Client: I have an antibody Fv designed against the ribosomal silencing factor RsfS from Synergistales.

Target: MNILKEDLVRRYGWIPKVLASKKAKDIISIDISEVSGFADVFFITSSISDAHMKALLDIVTEALDERHVEYIVEGKNSNLWRLIDCGDVIIHIFSSEGREFYNLERIWGDAPQLQYDEDGEILSTASVC

Starting design: VH: EVQLVQSGAEVKKPGASVKVSCKASGATSTLVYMHWVRQAPGQGLEWIGYIFLFNGITTYRRKFQGRVTMTADTSTSTVYMELSSLRSEDTAVYYCARLRLSSFAFDYWGQGTLVTVSS VL: DVQVTQSPSSLSASVGDRVTITCRSSQSISESLMSKLLSWYLHKPGKAPQLLIYEASKRASGVPDRFSGSGSGTDFTLTISSLQPEDFATYYCQQMGPDYSTFGQGTKVEIK

Predicted starting complex, target first:
Amino acid sequence: MNILKEDLVRRYGWIPKVLASKKAKDIISIDISEVSGFADVFFITSSISDAHMKALLDIVTEALDERHVEYIVEGKNSNLWRLIDCGDVIIHIFSSEGREFYNLERIWGDAPQLQYDEDGEILSTASVC
Amino acid sequence: EVQLVQSGAEVKKPGASVKVSCKASGATSTLVYMHWVRQAPGQGLEWIGYIFLFNGITTYRRKFQGRVTMTADTSTSTVYMELSSLRSEDTAVYYCARLRLSSFAFDYWGQGTLVTVSS
Amino acid sequence: DVQVTQSPSSLSASVGDRVTITCRSSQSISESLMSKLLSWYLHKPGKAPQLLIYEASKRASGVPDRFSGSGSGTDFTLTISSLQPEDFATYYCQQMGPDYSTFGQGTKVEIK
């Protein structure tokens, strides 16, 4: 059973906002709760430089520290892909090259995905008649 | 940290199949890809393929396509590699290896499983 | 497919010697990604391979600083500045590709 949009925002909505506060690009979430035994949600975003990737890692880990959340960091020195494993949530920070190369969005193409704007809010996809 | 423990040595006849297991323990949530590599006697390391652990998507080296199947059981943190239609040249030590995302290199390896194919 | 050619296939050396091993990858992806996806391993009989160098030049955790990697584009080098008794082993370079990984054929470093 996939996560309801309201529950996602209540539990994890701070994550895209923290990412957006540091100008993370192309923020999405993928609900993997029905297909994964390891986690419920991926957050995926792009950095524009090596320094930006480090800054995104730092602001997310600072936010996790303030919330007393345990986490594991992989790729602390990578220029392609860094991740923060929070148990139920895994946060993926890619360079543009790394994101295209590994293409997690395509691999999980059937799982529910949400896009987030420059303020970290879910993008409204109102129907156009 | 992750530990990878493989199943024991196997002796098989030509034409049979073998299924090698690789059980992960420790920080298993860091496992995204599991790769398999073998070394035949007197030969170098040879990459076989990988499985993406979150949904079971696999990629195999072309020479093994059609003979290899990789699967995962996330409830037991175990990955399997099955090689069918065995030949004497498939005699090798088979390793599972964790791809570390930060380095795109194999930082944790199983201890190896010797598969011997003889008549 | 990425081809990886390693040289030499074997060498004899004494403890304290400087050893250099080279690796050439065929270009199938951008040259900037090739160095980010190039690794070196040490392998001794009866043991699992051990990661030495990743991203062409970065030492893995616990690897002594006598091991260094260098190179760019398609040409890469592993150097052992002062060979120690535990360094007699076979060394492999590895190029990660988009859908696959390729090892060099190996360089056996033997006691002279």

How does it sit on the target?

Consultant: The predictions give it no reliable placement. Every structure and outcome here is computed, and none rests on a binding measurement. H: and L: mark the binder's heavy and light chains, target residues have no prefix, and numbering runs sequentially along each chain.

Client: The first step is H:S29Y/H:F54R, in CDR-H1 and CDR-H2. Suppose I say it would impair recognition of the target. True?

Consultant: Neither H:Ser29 nor H:Phe54 has contacts I can assign. True, predicted recognition is impaired. The variant also lacks a dependable pose, so contacts cannot explain the result, and neither mutation can be blamed alone.

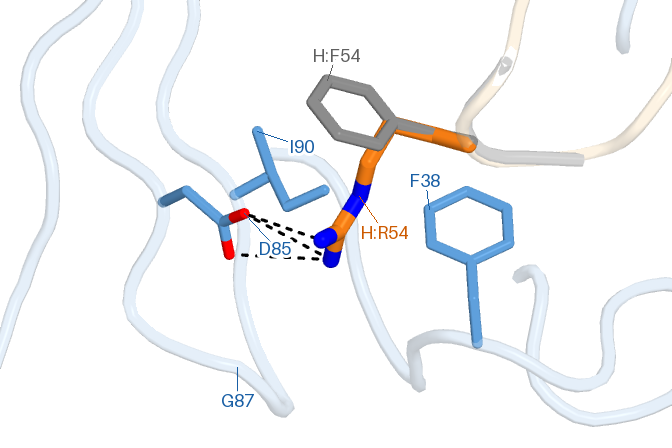
H:F54R near target Phe38, Asp85, Gly87 and Ile90, with the old binder laid onto the new pose, the old side chain gray, the new one orange and target residues blue. The close-ups each come from a single predicted structure, whose polar contacts are dashed; the text goes by what most predictions agree on, which may be fewer bonds.

Client: My colleague thinks H:F54H binds more poorly than the starting design. Is that so?

Consultant: This replaces the same phenylalanine by itself, and the prediction agrees with your colleague. The placement stays uncertain, but position 54 may prefer a hydrophobic ring to the more polar imidazole.

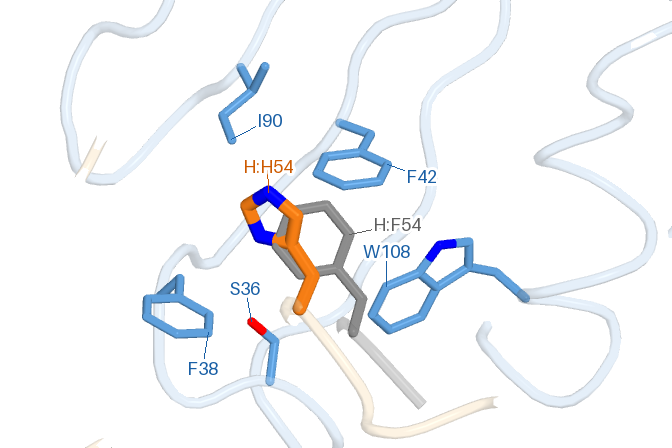
H:F54H with target Ser36, Phe38, Phe42, Ile90 and Trp108.

Client: Does H:S29Y/H:F52K raise, lower or preserve binding?

Consultant: Like H:Ser29, H:Phe52 in CDR-H2 has no trustworthy contacts to start from. The pair lowers predicted binding, again without a settled pose. Trading an aromatic ring for a charge could be costly, though this step does not isolate that change.

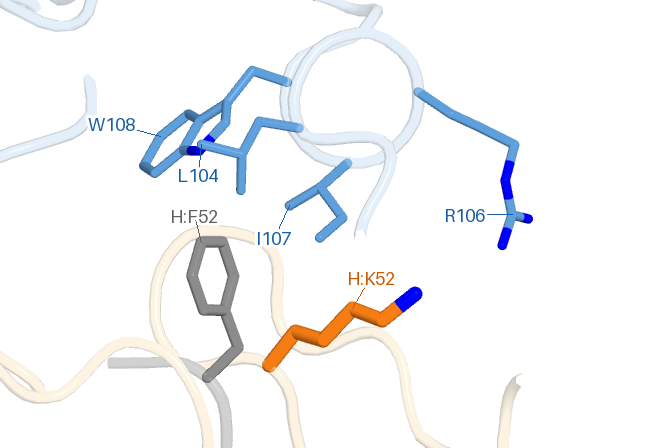
H:F52K with target Leu104, Arg106, Ile107 and Trp108.

Client: How should L:M34A, in CDR-L1, rank against the starting design?

Consultant: What L:Met34 touches is unknown. The variant ranks far above the start in predicted binding and becomes the best design so far. The complex now has a defined pose, yet L:Ala34 makes no consistent target contact. The benefit is probably indirect: a small side chain may relieve crowding or let the loop present its neighbors better.

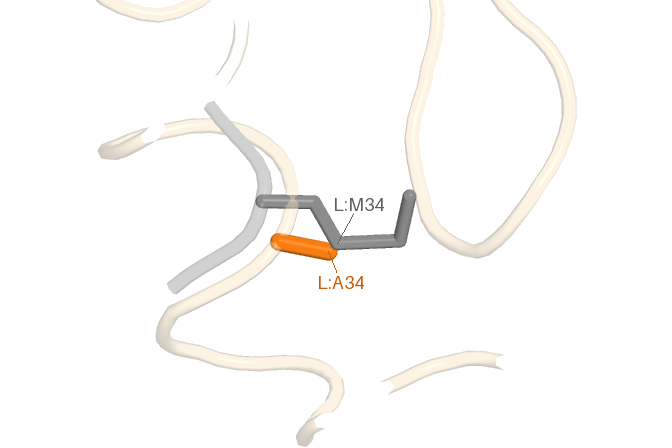
L:M34A, with no target residue close enough to be drawn.

Client: With that carried forward, consider the claim that H:S102F would impair recognition. True?

Consultant: H:Ser102, in CDR-H3, just grazes the target loop from Gly75 to Ser78. True, predicted recognition is severely impaired. The defined pose is lost, which suggests there is too little room beside that loop for a bulky ring.

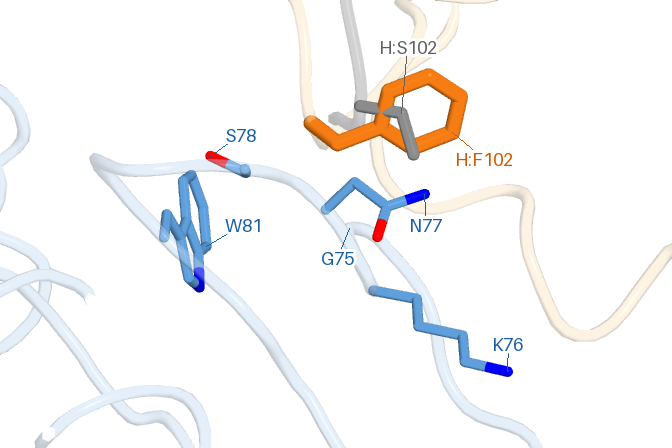
H:S102F laid onto the earlier design's pose, with target Gly75, Lys76, Asn77, Ser78 and Trp81.

Client: My colleague expects H:F54Y/L:P98R to bind more poorly than the best design so far. Your opinion?

Consultant: H:Phe54 nestles among Phe38, Phe42, Ile90 and Trp108 and makes a backbone hydrogen bond to Ser36. L:Pro98, in CDR-L3, rests against Phe101. Yes, predicted binding is much poorer, and no clear pose remains. Both mutations bring polar groups to hydrophobic contacts, so either could be responsible.

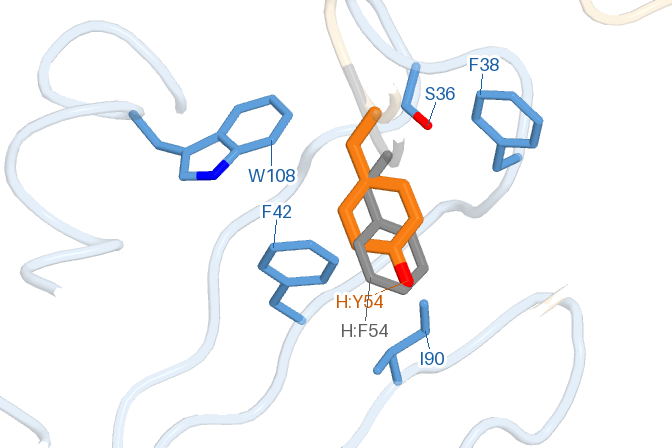
H:F54Y with target Ser36, Phe38, Phe42, Ile90 and Trp108.

Client: Tell me whether L:L33N raises, lowers or preserves binding.

Consultant: L:Leu33, in CDR-L1, lies against Leu80, Glu97 and Phe101. The mutation lowers predicted binding sharply and leaves the placement uncertain. Asparagine is close to leucine in size, so the likely problem is a polar amide facing two hydrophobic side chains.

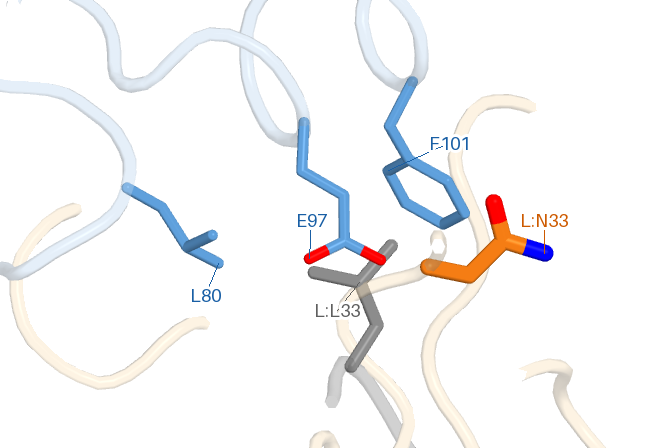
L:L33N laid onto the earlier design's pose, with target Leu80, Glu97 and Phe101.

Client: Where does H:I57D rank against the best design so far?

Consultant: H:Ile57, in CDR-H2, only brushes Ile107. The variant ranks far below in predicted binding and has no reliable pose. Losing so light a contact hardly explains that. More plausibly, a carboxylate is costly to strip of water near this hydrophobic surface.

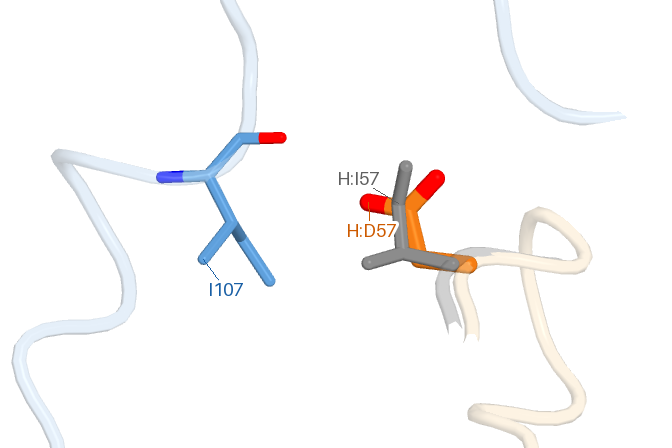
H:I57D laid onto the earlier design's pose, with target Ile107.

Client: H:N55V would impair recognition. True or not?

Consultant: H:Asn55, also in CDR-H2, leans on Trp108. Not true; predicted recognition improves, and the mutation is kept. H:Val55 still meets Trp108 and adds Ile32 and Val35, nonpolar partners that probably suit it better than they suit an amide.

Other contacts shift too. H:Val32 gains Leu83, H:Ile57 gains Trp108, and H:Leu101 forms a backbone hydrogen bond to Ser78. Meanwhile H:Phe52 loses Leu104 and Ile107, and H:Phe54 loses Trp108.

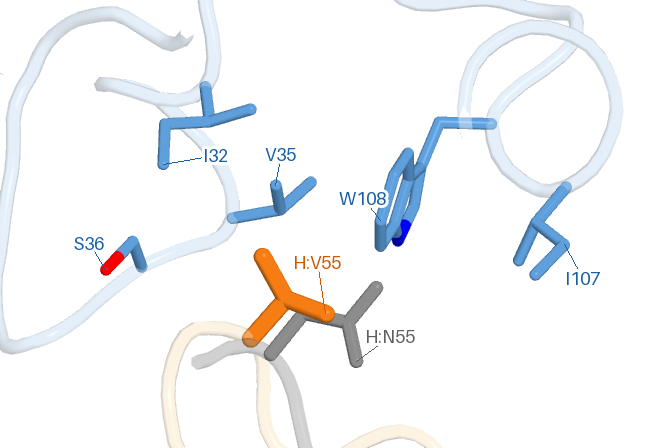
H:N55V with target Ile32, Val35, Ser36, Ile107 and Trp108.

Client: Is my colleague right that adding H:T30N weakens binding?

Consultant: H:Thr30, in CDR-H1, sits against Asp85 and hydrogen-bonds to it. Yes, modelled binding is weaker. H:Asn30 touches Ile72 instead. Asparagine can also donate a hydrogen bond, but the shorter reach of threonine's hydroxyl seems to match Asp85 better.

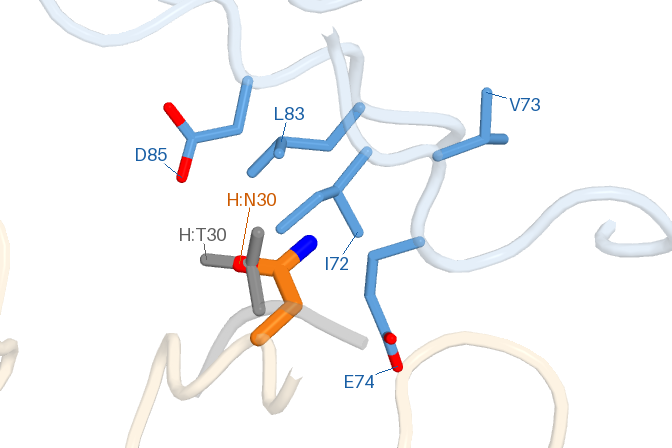
H:T30N with target Ile72, Val73, Glu74, Leu83 and Asp85.

Client: Does L:L37K raise binding, lower it or preserve it?

Consultant: L:Leu37, in CDR-L1, contacts the ring of Phe101. The mutation greatly lowers predicted binding, and the binder can no longer be placed with confidence. A charged lysine is probably a poor substitute for leucine as cover for that ring.

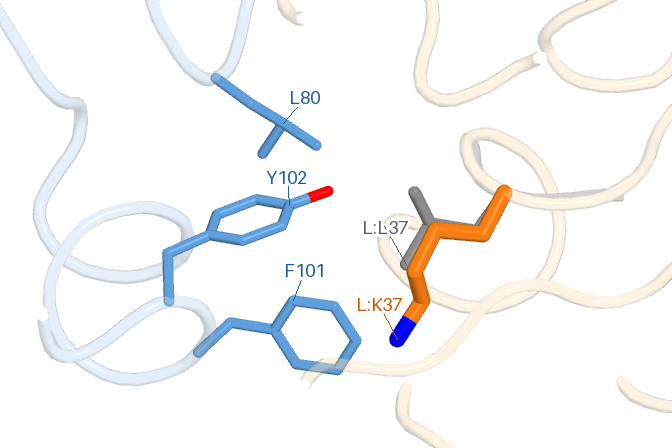
L:L37K with target Leu80, Phe101 and Tyr102.

Client: How should H:R100S/H:F104G, both in CDR-H3, rank against the best design so far?

Consultant: H:Arg100 makes only glancing contact with Glu74, while H:Phe104 presses against Leu80, Trp81 and Tyr102. The variant ranks higher in predicted binding, so both mutations are carried forward.

Neither new residue holds a steady target contact. However, H:Arg98 gains a salt bridge with Glu74, H:Tyr33 reaches Tyr102, and H:Phe52 regains Leu104 while losing Trp108. Removing two large side chains may let their neighbors settle more favorably, but I cannot divide the credit between them.

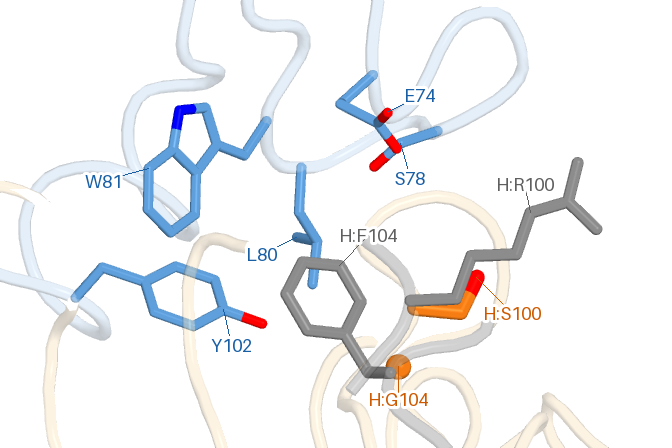
H:R100S/H:F104G with target Glu74, Ser78, Leu80, Trp81 and Tyr102.

Client: On that background, H:V55I would impair recognition. True?

Consultant: In this design H:Val55 touches Ile32 and Val35. Not true; predicted recognition stays about the same, and valine is retained. H:Ile55 keeps both partners and adds Phe42 and Trp108, but H:Tyr33 loses Tyr102 and L:Asp99 loses its salt bridge with Arg106. The gains and losses may cancel.

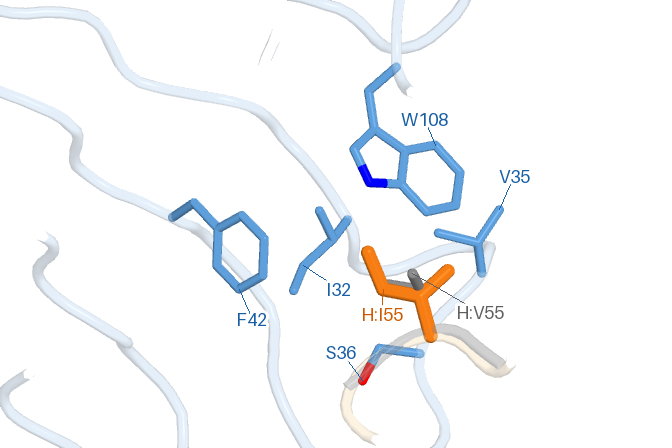
H:V55I with target Ile32, Val35, Ser36, Phe42 and Trp108.

Client: My colleague thinks H:V55N/H:I57D binds more poorly than the best design so far. Do you agree?

Consultant: H:Val55 covers Ile32 and Val35, and H:Ile57 covers Ile107 and Trp108. Yes, predicted binding is far poorer. Neither replacement stays in contact with the target, and H:Thr30 loses its backbone hydrogen bond to Glu74 along with its hydrogen bond and packing with Asp85. This fits the single mutations at 55 and 57, which suggest both positions prefer hydrophobic side chains.

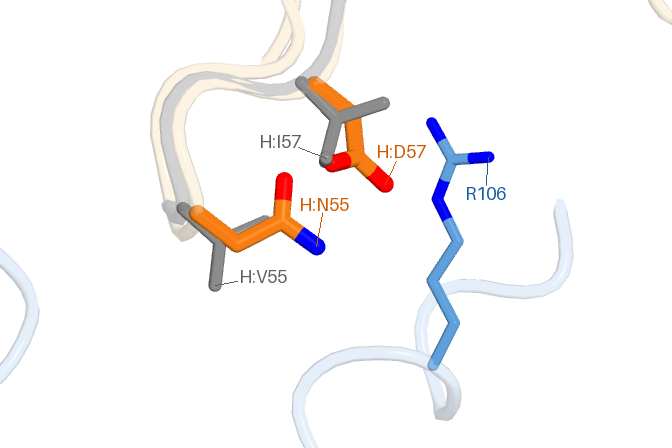
H:V55N/H:I57D with target Arg106, the old binder laid onto the new pose.

Client: Which design ranks best overall?

Consultant: The one carrying H:N55V/H:R100S/H:F104G/L:M34A. Its predicted binding is far better than the start's, and its interface is modelled with confidence.

Final design: VH: EVQLVQSGAEVKKPGASVKVSCKASGATSTLVYMHWVRQAPGQGLEWIGYIFLFVGITTYRRKFQGRVTMTADTSTSTVYMELSSLRSEDTAVYYCARLSLSSGAFDYWGQGTLVTVSS VL: DVQVTQSPSSLSASVGDRVTITCRSSQSISESLASKLLSWYLHKPGKAPQLLIYEASKRASGVPDRFSGSGSGTDFTLTISSLQPEDFATYYCQQMGPDYSTFGQGTKVEIK

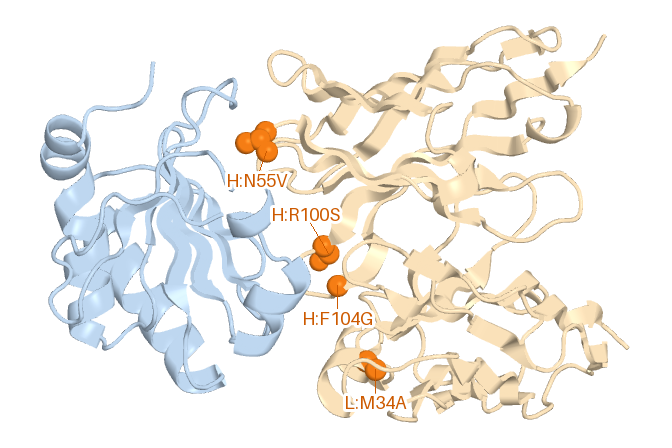
The whole final complex, with the target pale blue, the binder pale orange and side chains that differ from the start as orange spheres.

Client: What does this target want from a binder?

Consultant: The predictions favor hydrophobic cover from CDR-H2: phenylalanine at H:54 against Phe38, Phe42, Leu83 and Ile90, valine or isoleucine at H:55 against Ile32 and Val35, and isoleucine at H:57 against Ile107 and Trp108. In CDR-L1 they favor leucines at L:33 and L:37 over Leu80 and Phe101. H:Val32, H:Tyr33 and H:Leu101 gather around Trp81, and H:Phe52 and L:Pro98 add packing, though no step isolates their contributions.

Among polar contacts, threonine at H:30 is preferred to asparagine for reaching Asp85. The model also pairs H:Arg98 with Glu74, L:Lys36 with Glu97 and L:Asp99 with Arg106, salt bridges whose individual worth is untested.

Beside these contacts, the predictions favor small residues: alanine at L:34, serine at H:102, and serine at H:100 together with glycine at H:104. They argue against a bulky ring at H:102, next to the Gly75 to Ser78 loop, and against polar or charged replacements at the hydrophobic contacts of CDR-H2 and CDR-L1.